Researcher: The target is maleylacetoacetate isomerase, with this sequence: MQAGKPILYSYFRSSCSWRVRIALALKGIDYETVPVHLIKDGGQQFSEKFQTLNPMKQVPTLKIDGLTISQSNLSVLNEVGTEKQLSWAQKVISSGFNALEQILQSTAGKCCIGDEVSMADLCLVPQVANAERFKVNLNPYPTISRINKTLLALEAFQVSHPSRQPDTPAELRA

The starting minibinder is: DDDDDIDLSPEERRLLARLRREFASGTFDISKYSKSQIRDIYQLLSKLAESKNPGLRLFGIMAGTIVIVQYIFNRDDDDN

Backbone model:
Amino acid sequence: MQAGKPILYSYFRSSCSWRVRIALALKGIDYETVPVHLIKDGGQQFSEKFQTLNPMKQVPTLKIDGLTISQSNLSVLNEVGTEKQLSWAQKVISSGFNALEQILQSTAGKCCIGDEVSMADLCLVPQVANAERFKVNLNPYPTISRINKTLLALEAFQVSHPSRQPDTPAELRA
Amino acid sequence: DDDDDIDLSPEERRLLARLRREFASGTFDISKYSKSQIRDIYQLLSKLAESKNPGLRLFGIMAGTIVIVQYIFNRDDDDN
């Protein structure tokens, strides 16, 4: 029964989709996942539900409380992932982590800010996964790495993880 | 000025200026906005995502993600 239940149009590898999935899981909000594959070469993004709800074919799209929120753009992910831009992407990620590691010296406990999960943690975990995808060396960031490991053990981060989504390919499932 | 390629109403321009200021200063707080204002924010950010200006597109995407996550975090099972 779909009436009244939030609906999330999600791509398993999208960092923006993951952040929304983490938030929903942390709040214990039961929702329906509608997978959207955004691979232009082999993807068919013409499902009636997706085209009606989000004609720009963007993820994530969340239907909740009578609102439709469609705010992330696939093109940002494609631009970051190109081989031509790899070294630039690595520099951007490292620069952000350099600054964050310093800030965490004064704010961190078990989490980015003390011992309670906050917005910073929801931003951190998908960004560390991006860093790993782009082969950024994380050794200079021990506080980031420690917090990421702690957060990934939490149920909300496990059930929302890209390896455990309905659209995760079988070879990538955990 | 850098939003010449999208058609924003005077109200939308004021909202954009407010959001830019709040996000730049780190003071954005979804709980200060009514549901009708939240709907206006989403409509504005959706327009920005269509801009040919990469800075406006990036702002729209980043702000939209934060708004979605904050909305979920401030959502109670019991509306006030």
């Amino acid at each position: 029964m779909q009436a009244g239940k939030p609906i999330l149009y999600s791509y398993f590898r999208s960092s923006c989709s993951w952040r929304v999935r983490i938030a929903l899981a942390l709040k214990g909000i039961d929702y329906e996942t509608v997978p959207v594959h955004l691979i232009k070469d082999g993807g068919q993004q013409f499902s009636e539900k997706f085209q009606t709800l989000n004609p720009m074919k963007q993820v994530p799209t969340l239907k909740i409380d009578g609102l439709t929120i469609s705010q992330s753009n696939l093109s940002v992910l494609n631009e970051v992932g190109t081989e031509k831009q790899l070294s630039w992407a690595q520099k951007v990620i490292s620069s952000g982590f350099n600054a964050l590691e310093q800030i965490l010296q004064s704010t961190a406990g078990k989490c980015c800010i003390g011992d309670e999960v906050s917005m910073a943690d929801l931003c951190l975990v998908p960004q560390v996964a991006n860093a790993e995808r782009f082969k950024v060396n994380l050794n200079p960031y021990p506080t980031i790495s420690r917090i990421n490991k702690t957060l990934l053990a939490l149920e909300a981060f496990q059930v929302s993880h890209p390896s455990r989504q309905p659209d995760t390919p079988a070879e990538l499932r955990a | 000025d850098d939003d010449d390629d999208i058609d924003l109403s005077p109200e939308e321009r004021r909202l954009l200026a407010r959001l830019r200021r709040e996000f730049a200063s780190g003071t954005f707080d979804i709980s200060k906005y009514s549901k009708s204002q939240i709907r206006d924010i989403y409509q504005l950010l959706s327009k920005l995502a269509e801009s040919k200006n990469p800075g406006l597109r990036l702002f729209g995407i980043m702000a939209g993600t934060i708004v979605i996550v904050q909305y979920i975090f401030n959502r109670d099972d019991d509306d006030n």

Modeller: Every structure and outcome here is computed, not measured, with effects judged by comparing predicted interfaces.

Researcher: What does F73W do, in the binder's third helix?

Modeller: Computed binding hardly changes, so the start remains the running best. The starting design has no reliable placement on the target. Here the larger Trp73 lies against the target's Leu26, Lys27, Val117, Ser118, Met119 and Leu122, with a backbone hydrogen bond to Lys27, yet those contacts bring no advantage.

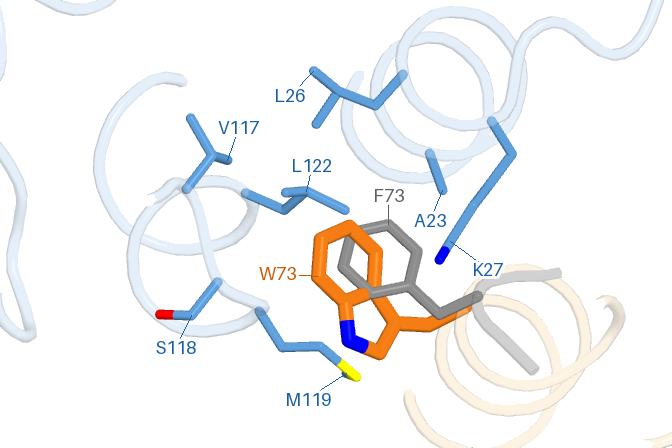
F73W near the target's Leu26, Lys27 and Met119, with the old side chain gray, the new one orange and target residues blue. Each close-up shows one of several predicted models, with close polar atoms joined by dashes; the discussion ignores those that don't recur across predictions.

Researcher: What about Q70N and F73L in that helix, with R75K in the loop after it?

Modeller: The variant scores level with the running best and is dropped. It shortens an amide, trades a ring for an aliphatic side chain and keeps a positive charge, but its placement stays uncertain.

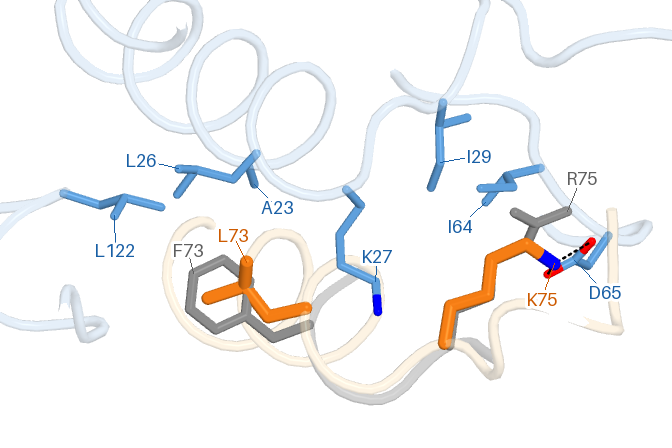
R75K and F73L with the target's Ala23, Lys27 and Asp65.

Researcher: And I68M, also in the third helix?

Modeller: It makes no real difference in silico and is not kept. The flexible Met68 reaches the target's Val20, Pro60, Leu62, Ile69 and Ser70, a mostly hydrophobic patch, but there are no dependable isoleucine contacts to compare.

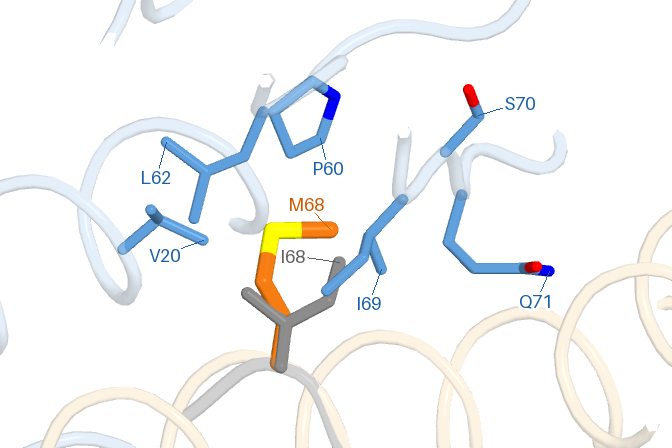
I68M with the target's Val20, Pro60 and Leu62.

Researcher: How does Y71M, in the same helix, fare with R75G?

Modeller: Computed binding goes down. The binder loses an aromatic ring with its hydroxyl, and a positive charge. Neither design settles on the target, so the contacts cannot say which loss matters.

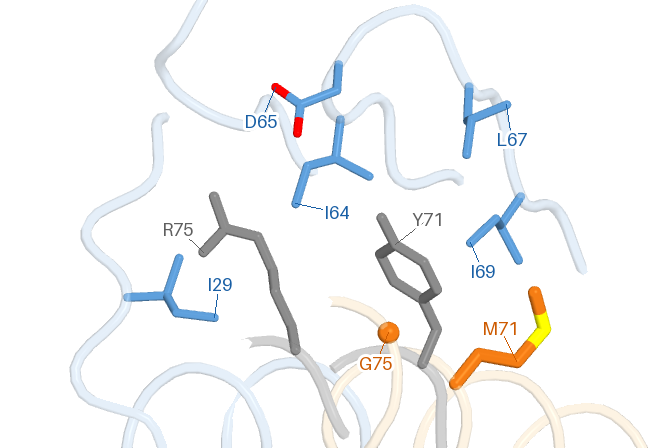
R75G and Y71M with the target's Ile64, Asp65 and Leu67.

Researcher: Take the neighbors I72K and F73I together.

Modeller: That variant is less likely to bind, by the model. Putting a charge on a hydrophobic stretch of helix may be costly, but the pose is unreliable and either replacement could be responsible.

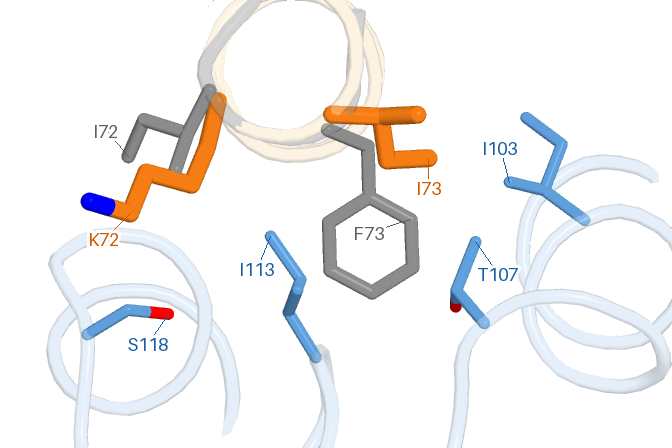
F73I and I72K near the target's Ile103 and Ile113, with the old binder laid onto the new pose.

Researcher: What comes of I66V, earlier in that helix?

Modeller: Computed binding stays about where it was. Valine is a smaller branched hydrophobe, and this trim leaves the binder's position unresolved. The start is still the running best.

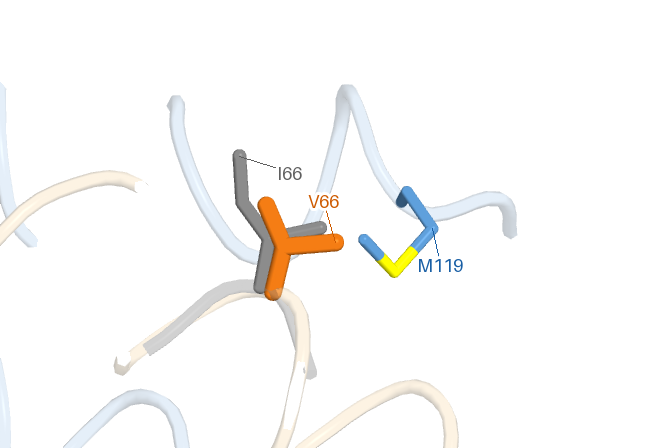
I66V with the target's Met119.

Researcher: And I72Y alone?

Modeller: It underperforms in silico. No trustworthy contacts explain this, though both variants that replace the binder's Ile72 fall behind, which hints that a compact aliphatic side chain suits the position.

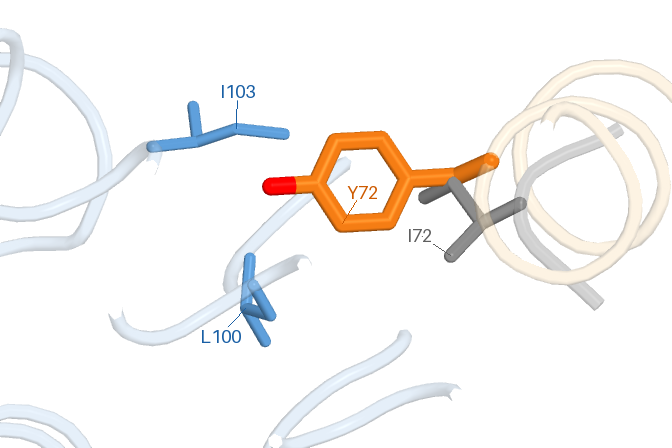
I72Y near the target's Leu100 and Ile103, with the old binder laid onto the new pose.

Researcher: What about S46L, in the second helix, with F73V?

Modeller: The pair is computed to be neutral and is left behind. One position gains hydrophobic bulk and the other loses some, without giving the binder a definite site.

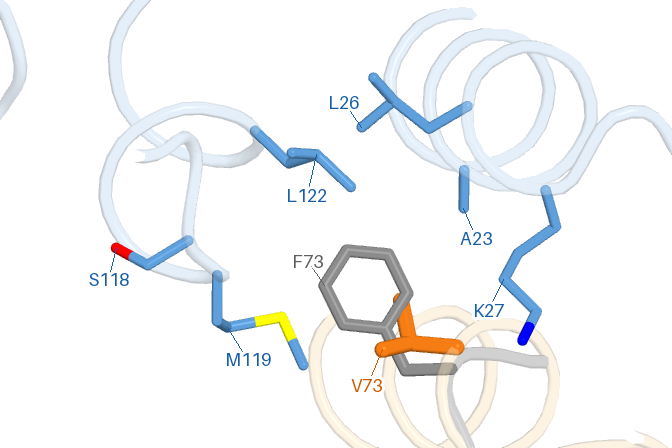
F73V with the target's Ala23, Leu26 and Leu122.

Researcher: And L45M, also in the second helix, with R75E?

Modeller: This scores below the running best. The binder's position 75 has now lost its positive charge in two unfavorable variants, while the one with lysine held level. The charge may matter, but each had other replacements and an uncertain pose.

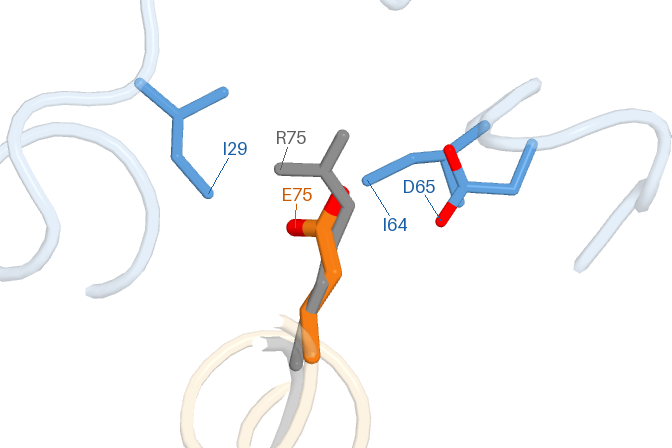
R75E with the target's Ile29, Ile64 and Asp65.

Researcher: What does T65Q do, in the third helix?

Modeller: Computed binding goes up, and this becomes the running best. Where Thr65 had no dependable contacts, Gln65 rests against the target's Cys16, Arg19 and Gln71. Glutamine is longer and better suited to a helix, so it plausibly carries its amide out to these polar neighbors and helps seat the binder.

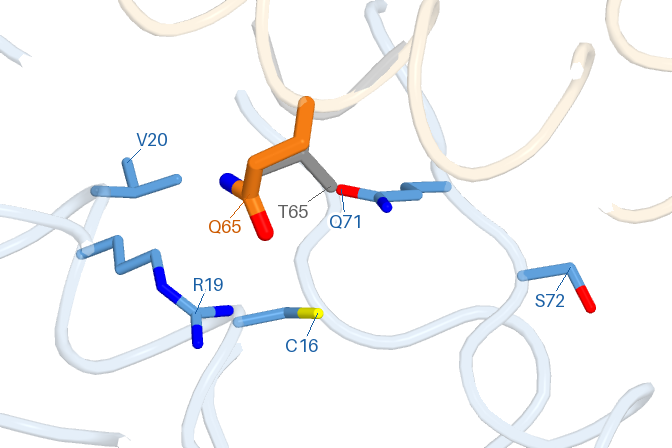
T65Q with the target's Cys16, Arg19 and Gln71.

Researcher: With Gln65 in the binder, what does I68M do?

Modeller: It scores about the same, so Ile68 stays. Isoleucine already meets the target's Val20, Leu62 and Ile69, and methionine only adds Pro60. Either hydrophobe seems adequate for this patch.

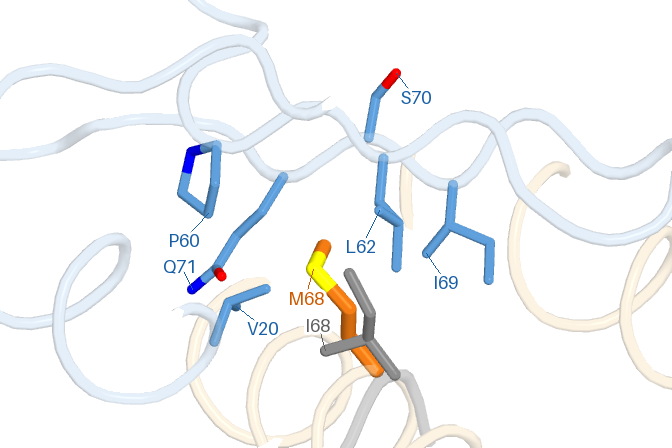
I68M with the target's Val20, Pro60, Leu62 and Ile69.

Researcher: How about I61Q and F73L, toward opposite ends of the third helix?

Modeller: Computed binding goes up sharply, and both enter the running best. The binder's Ile61 lay against the target's Ser75, with a backbone hydrogen bond to Gln71, whereas Gln61 only grazes the target's Gln71, Ser72 and Leu74. Leu73 keeps the contact with the target's Ala23 and the backbone hydrogen bond to Lys27, but gives up the phenylalanine's contacts with Leu26, Met119 and Leu122. The binder's Arg57 also gains the target's Leu74.

A polar residue beside that polar loop and a smaller one at the far end may let the helix sit better. Neither replacement can take the credit alone.

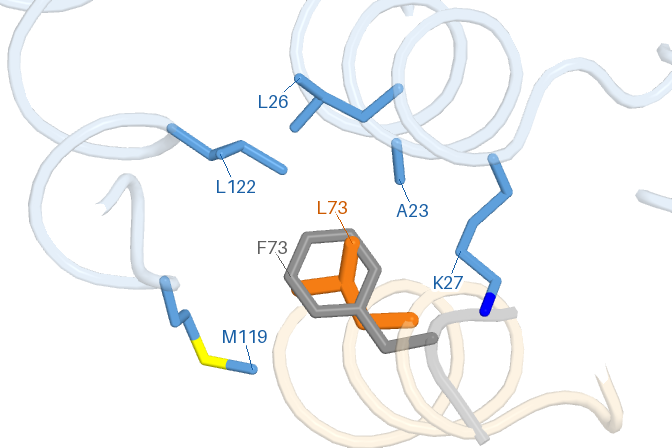
F73L with the target's Ala23, Leu26, Lys27 and Met119.

Researcher: From there, what do Q61V and L73F do?

Modeller: The variant scores far below the running best. Val61 just brushes the target's Gln71, Ser72 and Asn73. Phe73 returns to the target's Leu26, Met119 and Leu122, but loses Ala23 and the bond to Lys27. The binder's Arg57 leaves the target's Leu74, and a new hydrogen bond from the binder's Gln65 to the target's Gln71 does not compensate. This supports keeping Gln61 and Leu73 as a pair, without separating their effects.

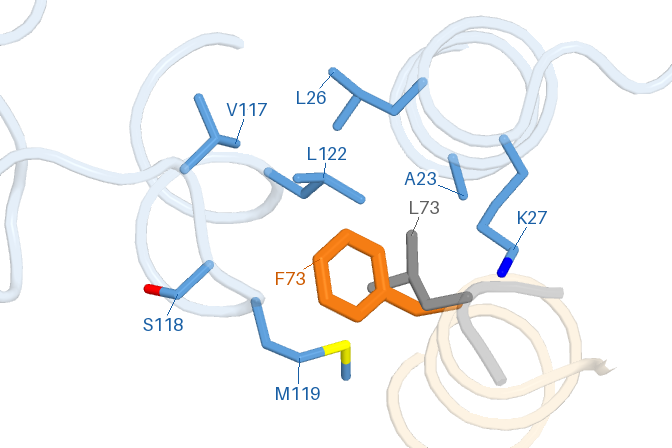
L73F with the target's Leu26, Met119 and Leu122.

Researcher: What about N80Q, at the binder's C-terminus?

Modeller: Computed binding is essentially unchanged, and Asn80 stays. Neither amide holds a lasting contact with the target from this tail.

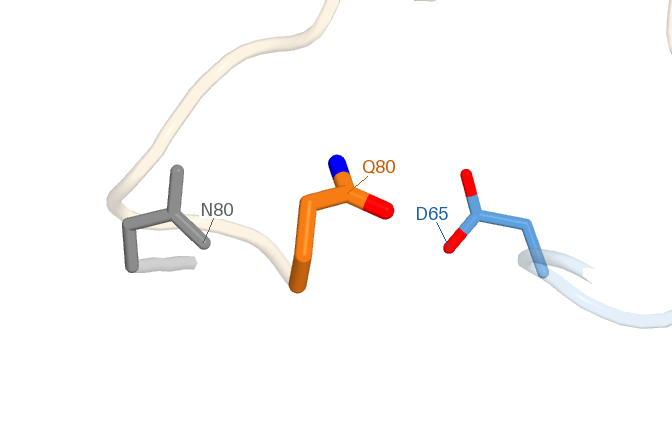
N80Q near the target's Asp65, with the old binder laid onto the new pose.

Researcher: Take S25A in the first helix, I30V in the following loop, and I68M.

Modeller: Together they outperform the running best in silico, and all three are carried forward. The binder's positions 25 and 30 make no persistent target contact before or after. Met68 again adds the target's Pro60 to Val20, Leu62 and Ile69, while the binder's Tyr71 loses the target's Ile69. Since I68M alone was neutral in earlier designs, the other replacements may help through the binder's own fold, with alanine favoring the helix. The contacts do not settle the cause.

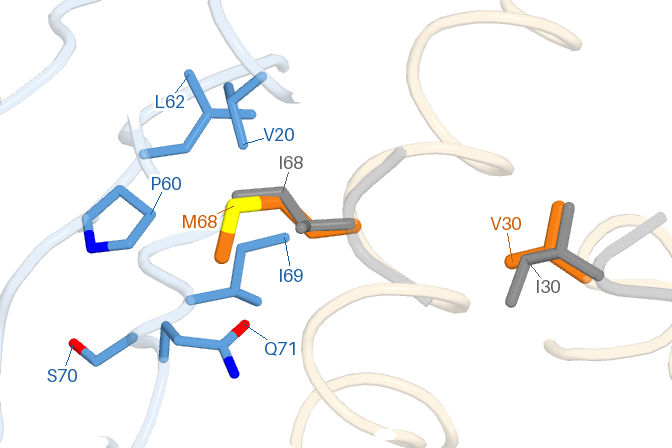
I68M and I30V, with the target's Val20, Pro60, Leu62 and Ile69.

Researcher: And N80Q on this design?

Modeller: It scores on a par with the running best and is not kept. Unlike the asparagine, Gln80 skims the target's Gly28 and Ile29, while the binder's Ile38 slips off the target's Leu67. Neither shift seems to matter much.

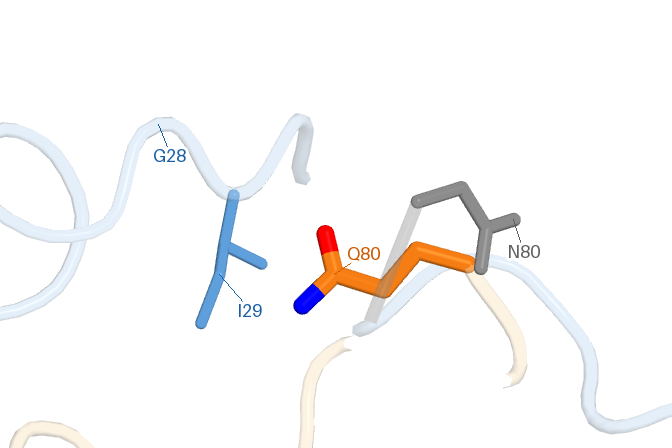
N80Q with the target's Gly28 and Ile29.

Researcher: What if G64A, in the third helix, accompanies N80Q?

Modeller: That is computed to be unfavorable. The binder's Gly64 only just reached the target's Gln71, whereas Ala64 presses against it. Gln80 makes no lasting contact, and the binder's Lys35 no longer rests on the target's Asp65. Because N80Q alone was neutral, G64A is the likely cause. Even a methyl group may be too much where the helix passes so close.

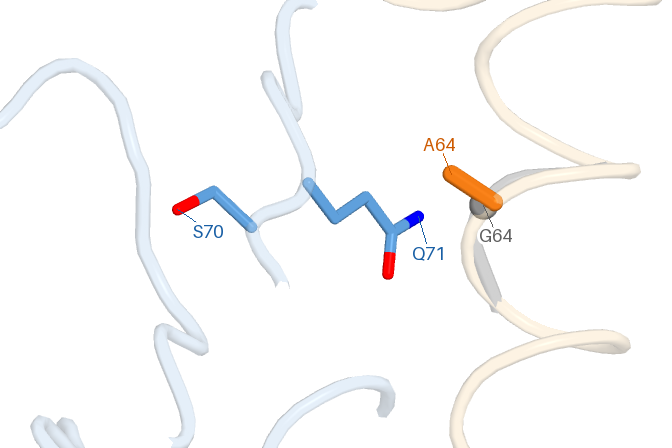
G64A with the target's Ser70 and Gln71.

Researcher: And V69L, in the same helix, with N80Q?

Modeller: Computed binding holds steady, so the running best stands. Leu69 keeps the valine's contacts with the target's Arg19 and Met119 and adds Val20, while Gln80 stays free. The binder's Ile66 gains the target's Met119, and the binder's Lys35 again loses its packing with the target's Asp65. There seems to be room for leucine, but no reward.

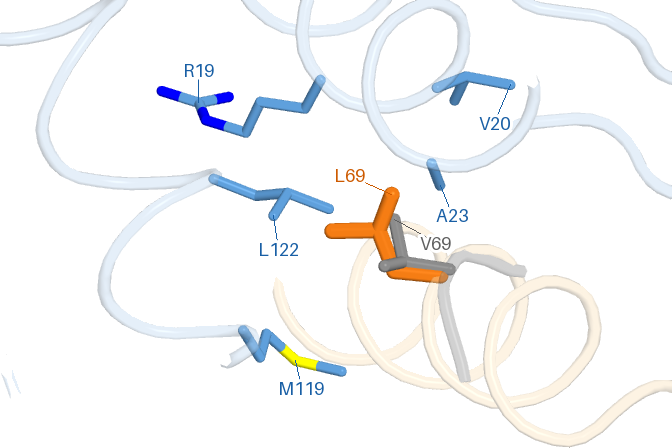
V69L with the target's Arg19, Val20 and Met119.

Researcher: Which design is best overall?

Modeller: The one carrying S25A, I30V, I61Q, T65Q, I68M and F73L. It scores far above the start and has a confidently predicted interface: DDDDDIDLSPEERRLLARLRREFAAGTFDVSKYSKSQIRDIYQLLSKLAESKNPGLRLFGQMAGQIVMVQYILNRDDDDN

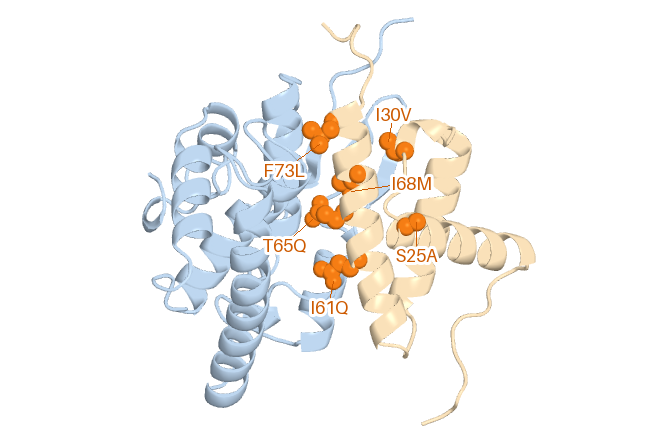
The whole final complex, with the target pale blue, the binder pale orange and side chains that differ from the start as orange spheres.

Researcher: What does this target want from a binder?

Modeller: The predictions favor a helix with an aliphatic face and polar residues at its edges. The binder's Met68 covers the target's Val20, Pro60, Leu62 and Ile69, and isoleucine also serves there. Its Val69, where leucine is tolerated, meets the target's Arg19 and Met119. Its Ile72 fits against the target's Ala23, Leu24 and Leu62, and its Leu73 meets the target's Ala23 and makes a backbone hydrogen bond to Lys27.

At one edge, the model favors glutamine at binder position 65, which hydrogen bonds to the target's Arg19 and the backbone of Cys16. Nearby, the binder's Gln61 makes a backbone hydrogen bond to the target's Gln71, and the binder's Arg57 lies on the target's Leu74. At the other edge, the binder's Tyr71 hydrogen bonds to the target's Asp65 and the binder's Arg75 forms a salt bridge with it, which argues for a donor and a positive charge there. The second helix adds Lys35, Ile38, Arg39 and Tyr42 along the target's stretch from Asp65 to Ser70.

The predictions favor keeping glycine at binder position 64, and avoiding tyrosine at 72 or a branched hydrophobe at 61 paired with phenylalanine at 73. Less certainly, since these came with other replacements, they disfavor lysine at 72, methionine at 71 and losing the positive charge at 75. Extra contacts from bulkier side chains do not by themselves raise computed binding.